# Antibody substitutions against a Lactobacillales helix-turn-helix protein

The antibody Fv covers a mostly polar surface of its target, a helix-turn-helix protein from Lactobacillales. The light chain lies across a short loop and its flanking helices, rich in asparagine and lysine. The heavy chain shares that patch and extends over the C-terminal helix and tail.

Target sequence: MADIANLDTIKWLFNNKSGYKIAKDTGIAQSTISRFQTGETKLENMRFSHAIKLTNYAENIKKEHNL

Starting antibody: VH: EVQLVESGGGLVQPGGSLRLSCAASGFSFGSHTMNWVRQAPGKGLEWVGEIRSFLSGGTTHYAESVKGRFTISRDDSKNSLYLQMNSLKTEDTAVYYCARDTYEPLPNGRIIQYLDPWGQGTTVTVSS VL: DIVMTQTPLSLSVTPGQPASISCKSSQSLQFGNNNNLLNWVLQKPGQSPQRLIYEASNRFSGVPDRFSGSGSGTDFTLKISRVEAEDVGVYYCMQLMDNITFGQGTKLEIK

Numbering runs sequentially along each chain and follows no antibody scheme. All structures and binding changes here are computed predictions, not experimental observations. Each mutant is built on and compared with the current lead, initially the starting antibody.

1. What does heavy-chain S31→Y do in CDR-H1? The mutant scores level with the start. Serine only grazes target E64, and the much larger tyrosine merely brushes target K63 and E64. Serine stays.

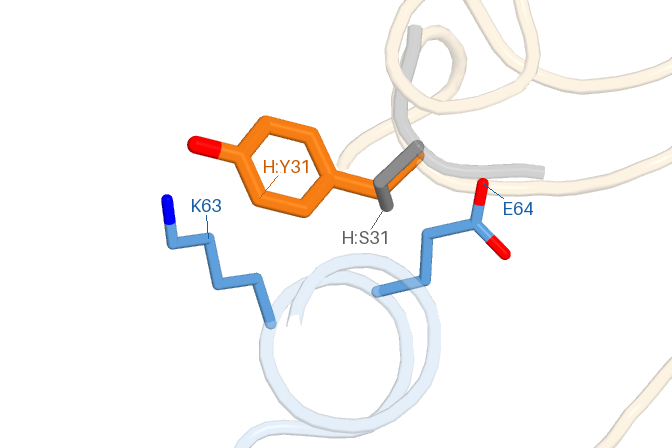
Heavy-chain S31→Y beside target K63 and E64, with the old side chain gray, the new one orange and target residues blue. Each close-up shows one of several predicted models, with close polar atoms joined by dashes; only those that persist from model to model count as bonds in the text.

2. How does heavy-chain I111→L fare in CDR-H3? The modelled interaction gets stronger, and this mutant becomes the current lead. Like isoleucine, leucine rests against target W12 and L67 and hydrogen-bonds through its backbone to target N16, but it also reaches target H65. Branching farther from the backbone probably suits this largely nonpolar patch.

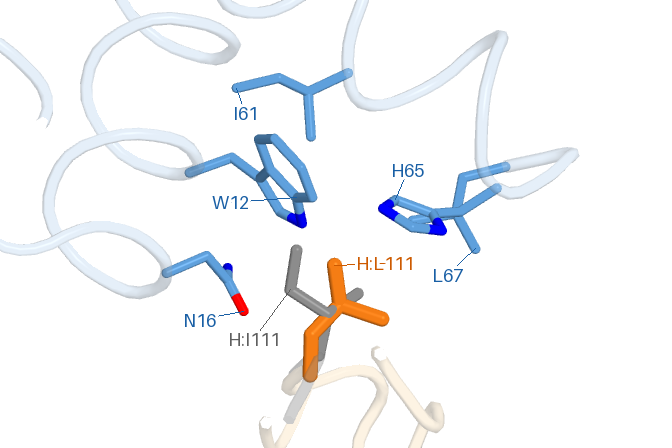
Heavy-chain I111→L with target W12, N16, I61, H65 and L67.

3. What follows from heavy-chain H32→L in CDR-H1? The score hardly moves, so histidine stays. It has no lasting target contact, and leucine only skims target H65. A backbone hydrogen bond appears between heavy-chain S56 and target E64 without evident benefit.

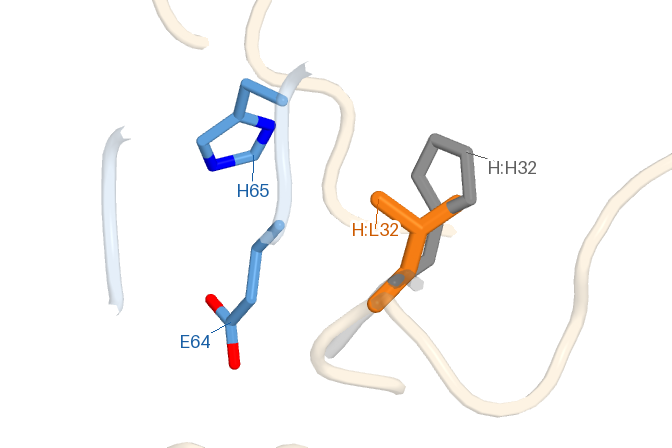
Heavy-chain H32→L near target E64 and H65.

4. What happens with heavy-chain R52→S in CDR-H2? The modelled interaction is about the same, and arginine is retained. It forms a salt bridge with target D25 but sits near the positive target K24. Serine engages neither, so the lost attraction and relieved repulsion may cancel. Heavy-chain L111 also loses contact with target H65.

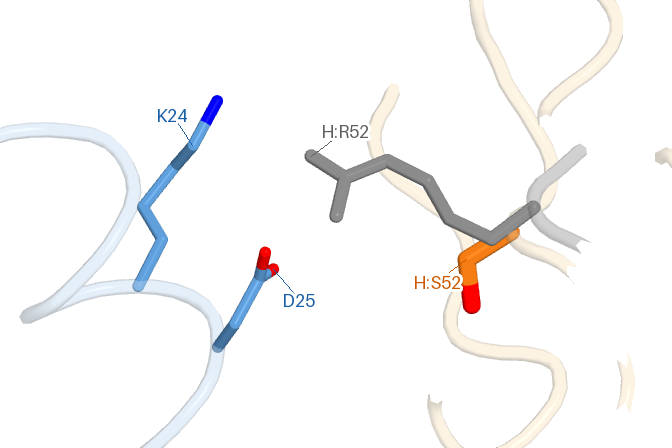
Heavy-chain R52→S with target K24 and D25.

5. Where does heavy-chain S56→H in CDR-H2 rank? It roughly ties with the current lead and is not kept. Histidine preserves serine's hydrogen bond to target E64 and adds packing against target Y57. Elsewhere, hydrogen bonds form to target W12 and N15 while one to target N60 disappears. The contacts do not explain why these additions bring no advantage.

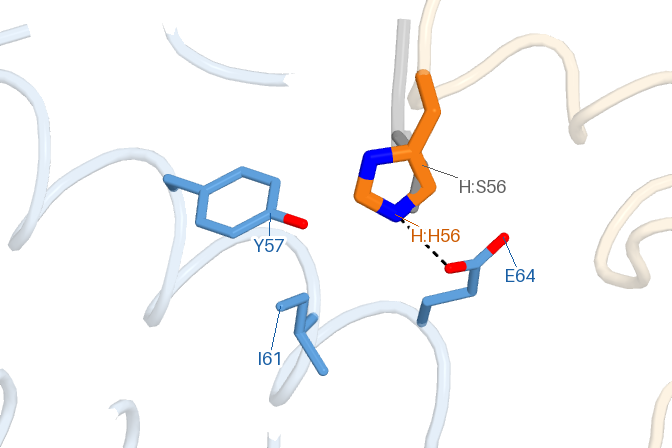
Heavy-chain S56→H with target Y57, I61 and E64.

6. What is the effect of light-chain M97→T in CDR-L3? There is little difference by the score, and methionine remains. Threonine keeps the backbone hydrogen bond to target S18 and the contact with target Y20, but no longer packs against S18. Elsewhere, a backbone hydrogen bond to target N15 is gained and one to target N60 lost.

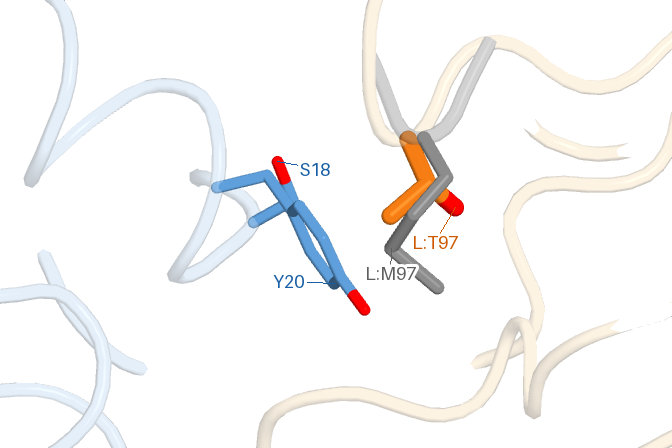
Light-chain M97→T with target S18 and Y20.

7. How does light-chain L37→K in CDR-L1 compare? This mutant scores below the current lead. Leucine lightly touches target S18, whereas lysine grazes target N16. Among other shifts, light-chain F31 stops packing against target S18. Extra positive charge may be unwelcome beside this lysine-rich stretch of the target.

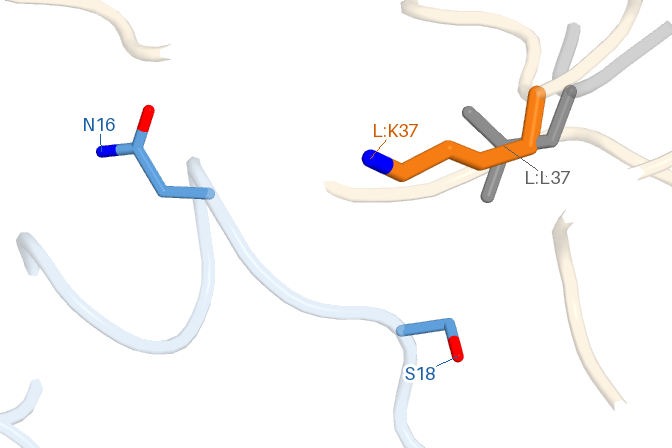
Light-chain L37→K near target N16 and S18.

8. What comes of light-chain L96→G in CDR-L3? The modelled interaction gets much stronger, and the substitution joins heavy-chain L111 in the current lead. The backbone hydrogen bond from this position to target K21 fades to a faint contact, and heavy-chain Q113 and L55 lose their bonds to target K21 and N60, respectively. Meanwhile, heavy-chain R110 gains hydrogen bonds to target N15 and N16, and the light-chain N33 backbone bonds to target N15. Less bulk or more flexibility may let neighboring loops settle against the target.

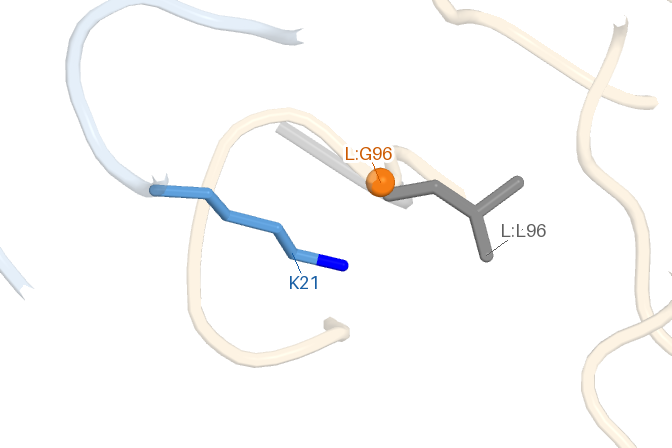
Light-chain L96→G beside target K21.

9. How does the design respond to heavy-chain Y103→M in CDR-H3? Its score is essentially unchanged, so tyrosine stays. Tyrosine hydrogen-bonds to target K17 and leans on target H65, while methionine packs against both. Nonpolar contact may make up for the missing bond.

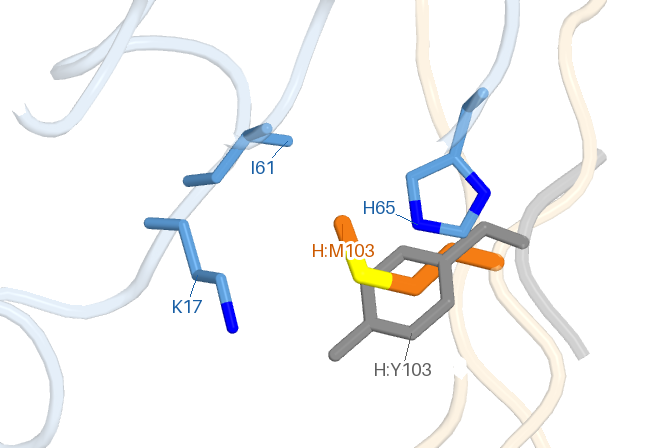
Heavy-chain Y103→M with target K17, I61 and H65.

10. What does heavy-chain L55→K do in CDR-H2? The mutant is on a par with the current lead, which stands. Both side chains lie against target E64. Lysine forms no salt bridge there, so its charge seems to go unused.

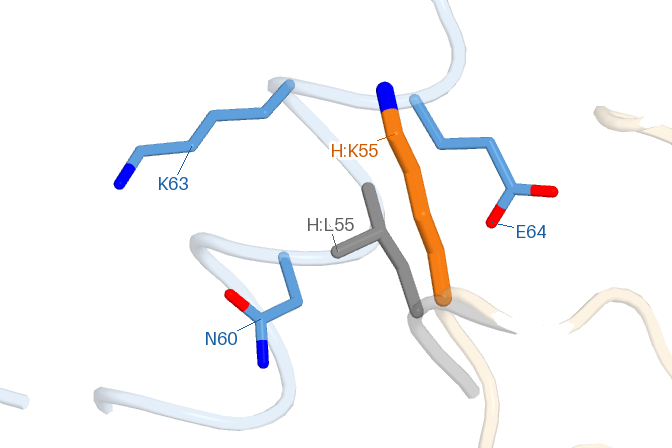
Heavy-chain L55→K with target N60, K63 and E64.

11. Where does light-chain M97→F rank? It is inferior by the score. Phenylalanine keeps methionine's backbone hydrogen bond to target S18 and its packing against target S18 and Y20, so the contacts do not explain the drop. A rigid ring may fit less comfortably than a flexible chain.

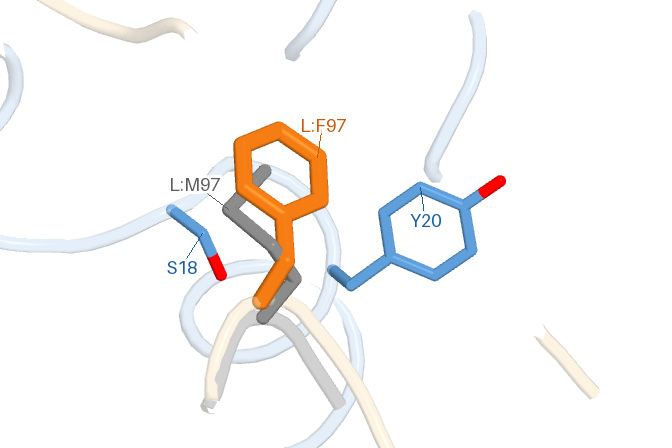
Light-chain M97→F with target S18 and Y20.

12. What happens with heavy-chain S31→K? The modelled interaction holds about steady, and serine is kept. In the current lead serine rests against target E64, while lysine makes only glancing contact with target E64, H65 and N66. As with tyrosine, the longer side chain finds no firm partner.

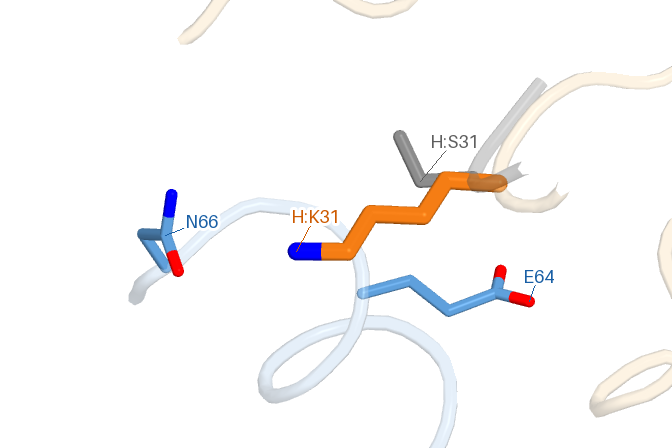
Heavy-chain S31→K near target E64 and N66.

13. How does light-chain N35→W fare in CDR-L1? The modelled interaction gets weaker. Asparagine hydrogen-bonds to both the backbone and side chain of target N15, which tryptophan scarcely contacts. Light-chain N33 also loses its packing there, and heavy-chain R110 its bond to target N16. The bulky ring appears to disrupt a close polar network.

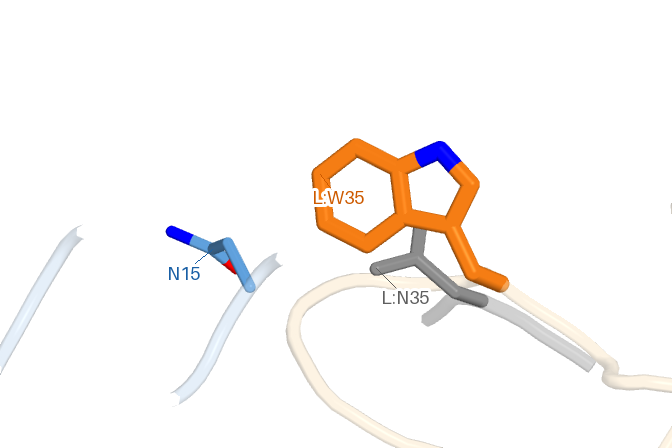
Light-chain N35→W beside target N15.

14. What does light-chain M97→T do now that its neighbor is G96? This time it scores below the current lead. Threonine retains the backbone hydrogen bond to target S18 and packing against target S18 and Y20, leaving no obvious cause. Since the same substitution is neutral in mutant 6, its effect may depend on the surrounding loop.

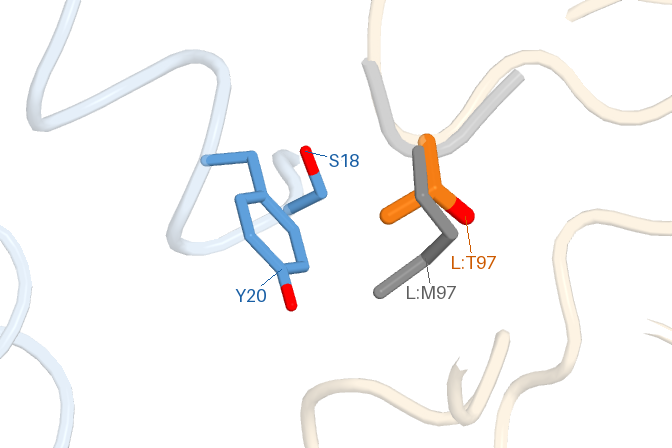
Light-chain M97→T beside target S18 and Y20.

15. What follows from light-chain N33→H in CDR-L1? The two designs score about equally, and asparagine stays. Either residue sits against target N15 and hydrogen-bonds to it through the antibody backbone, which may explain why the side chain can vary.

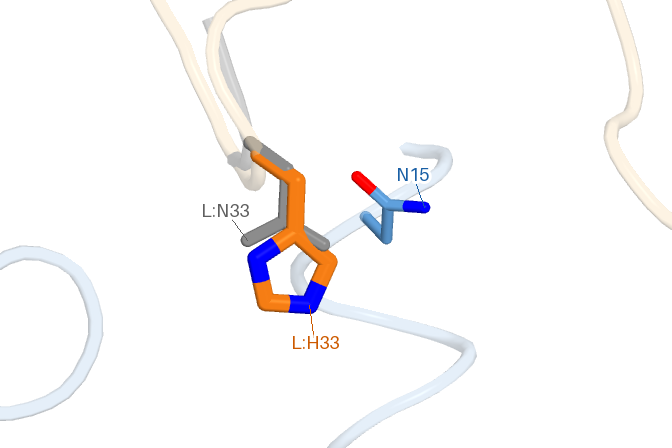
Light-chain N33→H with target N15.

16. How does heavy-chain S56→L compare? The mutant is superior by the score and becomes the current lead. Serine at this stage only brushes target E64, whereas leucine nestles against target Y57 and I61 on the C-terminal helix. Heavy-chain R52 and L55 also gain packing against target D25 and N60, respectively. Histidine, tried in an earlier lead, packs against Y57 but not I61, so covering both with a nonpolar side chain may be what counts.

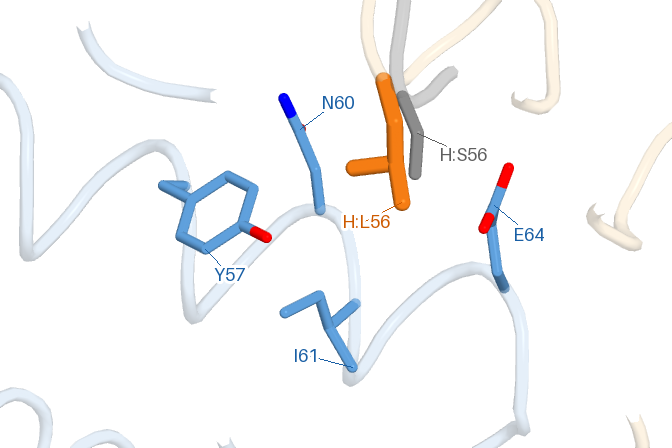
Heavy-chain S56→L with target Y57, N60, I61 and E64.

17. What is the effect of light-chain G32→L in CDR-L1? The result is a weaker modelled interaction. Glycine just skirts target F14 and N15, and leucine presses against N15. However, heavy-chain G109 loses its hydrogen bond to target W12, and heavy-chain R110 and light-chain N33 lose theirs to target N15. The added bulk probably displaces these loops, outweighing new contacts from heavy-chain L55 to target N60 and K63.

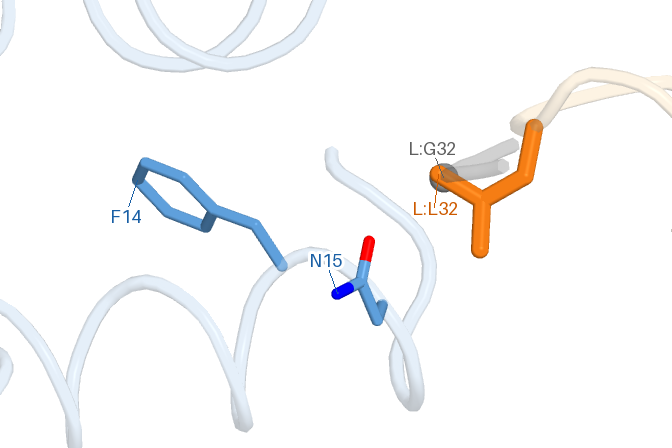
Light-chain G32→L near target F14 and N15.

18. What comes of light-chain D98→F in CDR-L3? By the score, it is inferior to the current lead. Both residues lie against target Y20, but phenylalanine cannot replace aspartate's salt bridge to target K24. Light-chain Q27 also loses its hydrogen bond to target Y20, and light-chain M97 and F31 lose packing against target Y20 and S18, respectively. The charge pair may help hold this region in place.

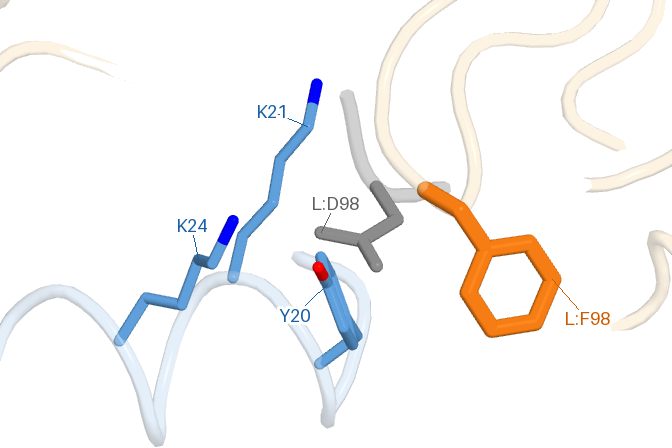
Light-chain D98→F with target Y20, K21 and K24.

The best design overall is mutant 16, which carries heavy-chain I111→L, light-chain L96→G and heavy-chain S56→L. It scores far above the start, and its interface is predicted with confidence.

Final antibody: VH: EVQLVESGGGLVQPGGSLRLSCAASGFSFGSHTMNWVRQAPGKGLEWVGEIRSFLLGGTTHYAESVKGRFTISRDDSKNSLYLQMNSLKTEDTAVYYCARDTYEPLPNGRLIQYLDPWGQGTTVTVSS VL: DIVMTQTPLSLSVTPGQPASISCKSSQSLQFGNNNNLLNWVLQKPGQSPQRLIYEASNRFSGVPDRFSGSGSGTDFTLKISRVEAEDVGVYYCMQGMDNITFGQGTKLEIK

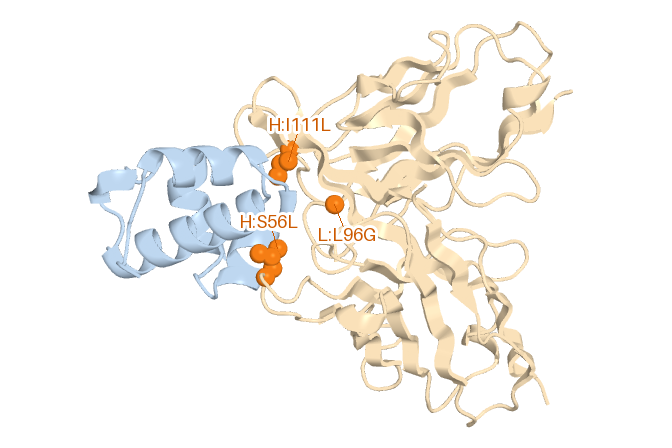
The whole final complex, with the target pale blue, the antibody pale orange and side chains that differ from the start as orange spheres.

On the heavy chain, the predictions favor leucine at two nonpolar patches: position 111 against target W12, H65 and L67, and position 56 against target Y57 and I61. The substitutions tried at heavy-chain 31, 32, 52, 55 and 103 make little difference, even where they remove a salt bridge or hydrogen bond.

On the light chain, the predictions strongly favor glycine over leucine at 96, whose backbone again hydrogen-bonds to target K21 in the final model. They also favor flexible methionine at 97 against target S18 and Y20, and acidic aspartate at 98 opposite target K24. Around target N15, they favor a hydrogen-bond network involving light-chain N35, the light-chain 33 backbone and heavy-chain R110, with light-chain G32 apparently leaving room for it.

The substitutions to avoid, by these predictions, all lie on the light chain: bulky residues at 32 or 35, lysine at 37, phenylalanine or threonine at 97 next to G96, and an aromatic ring in place of the charge at 98.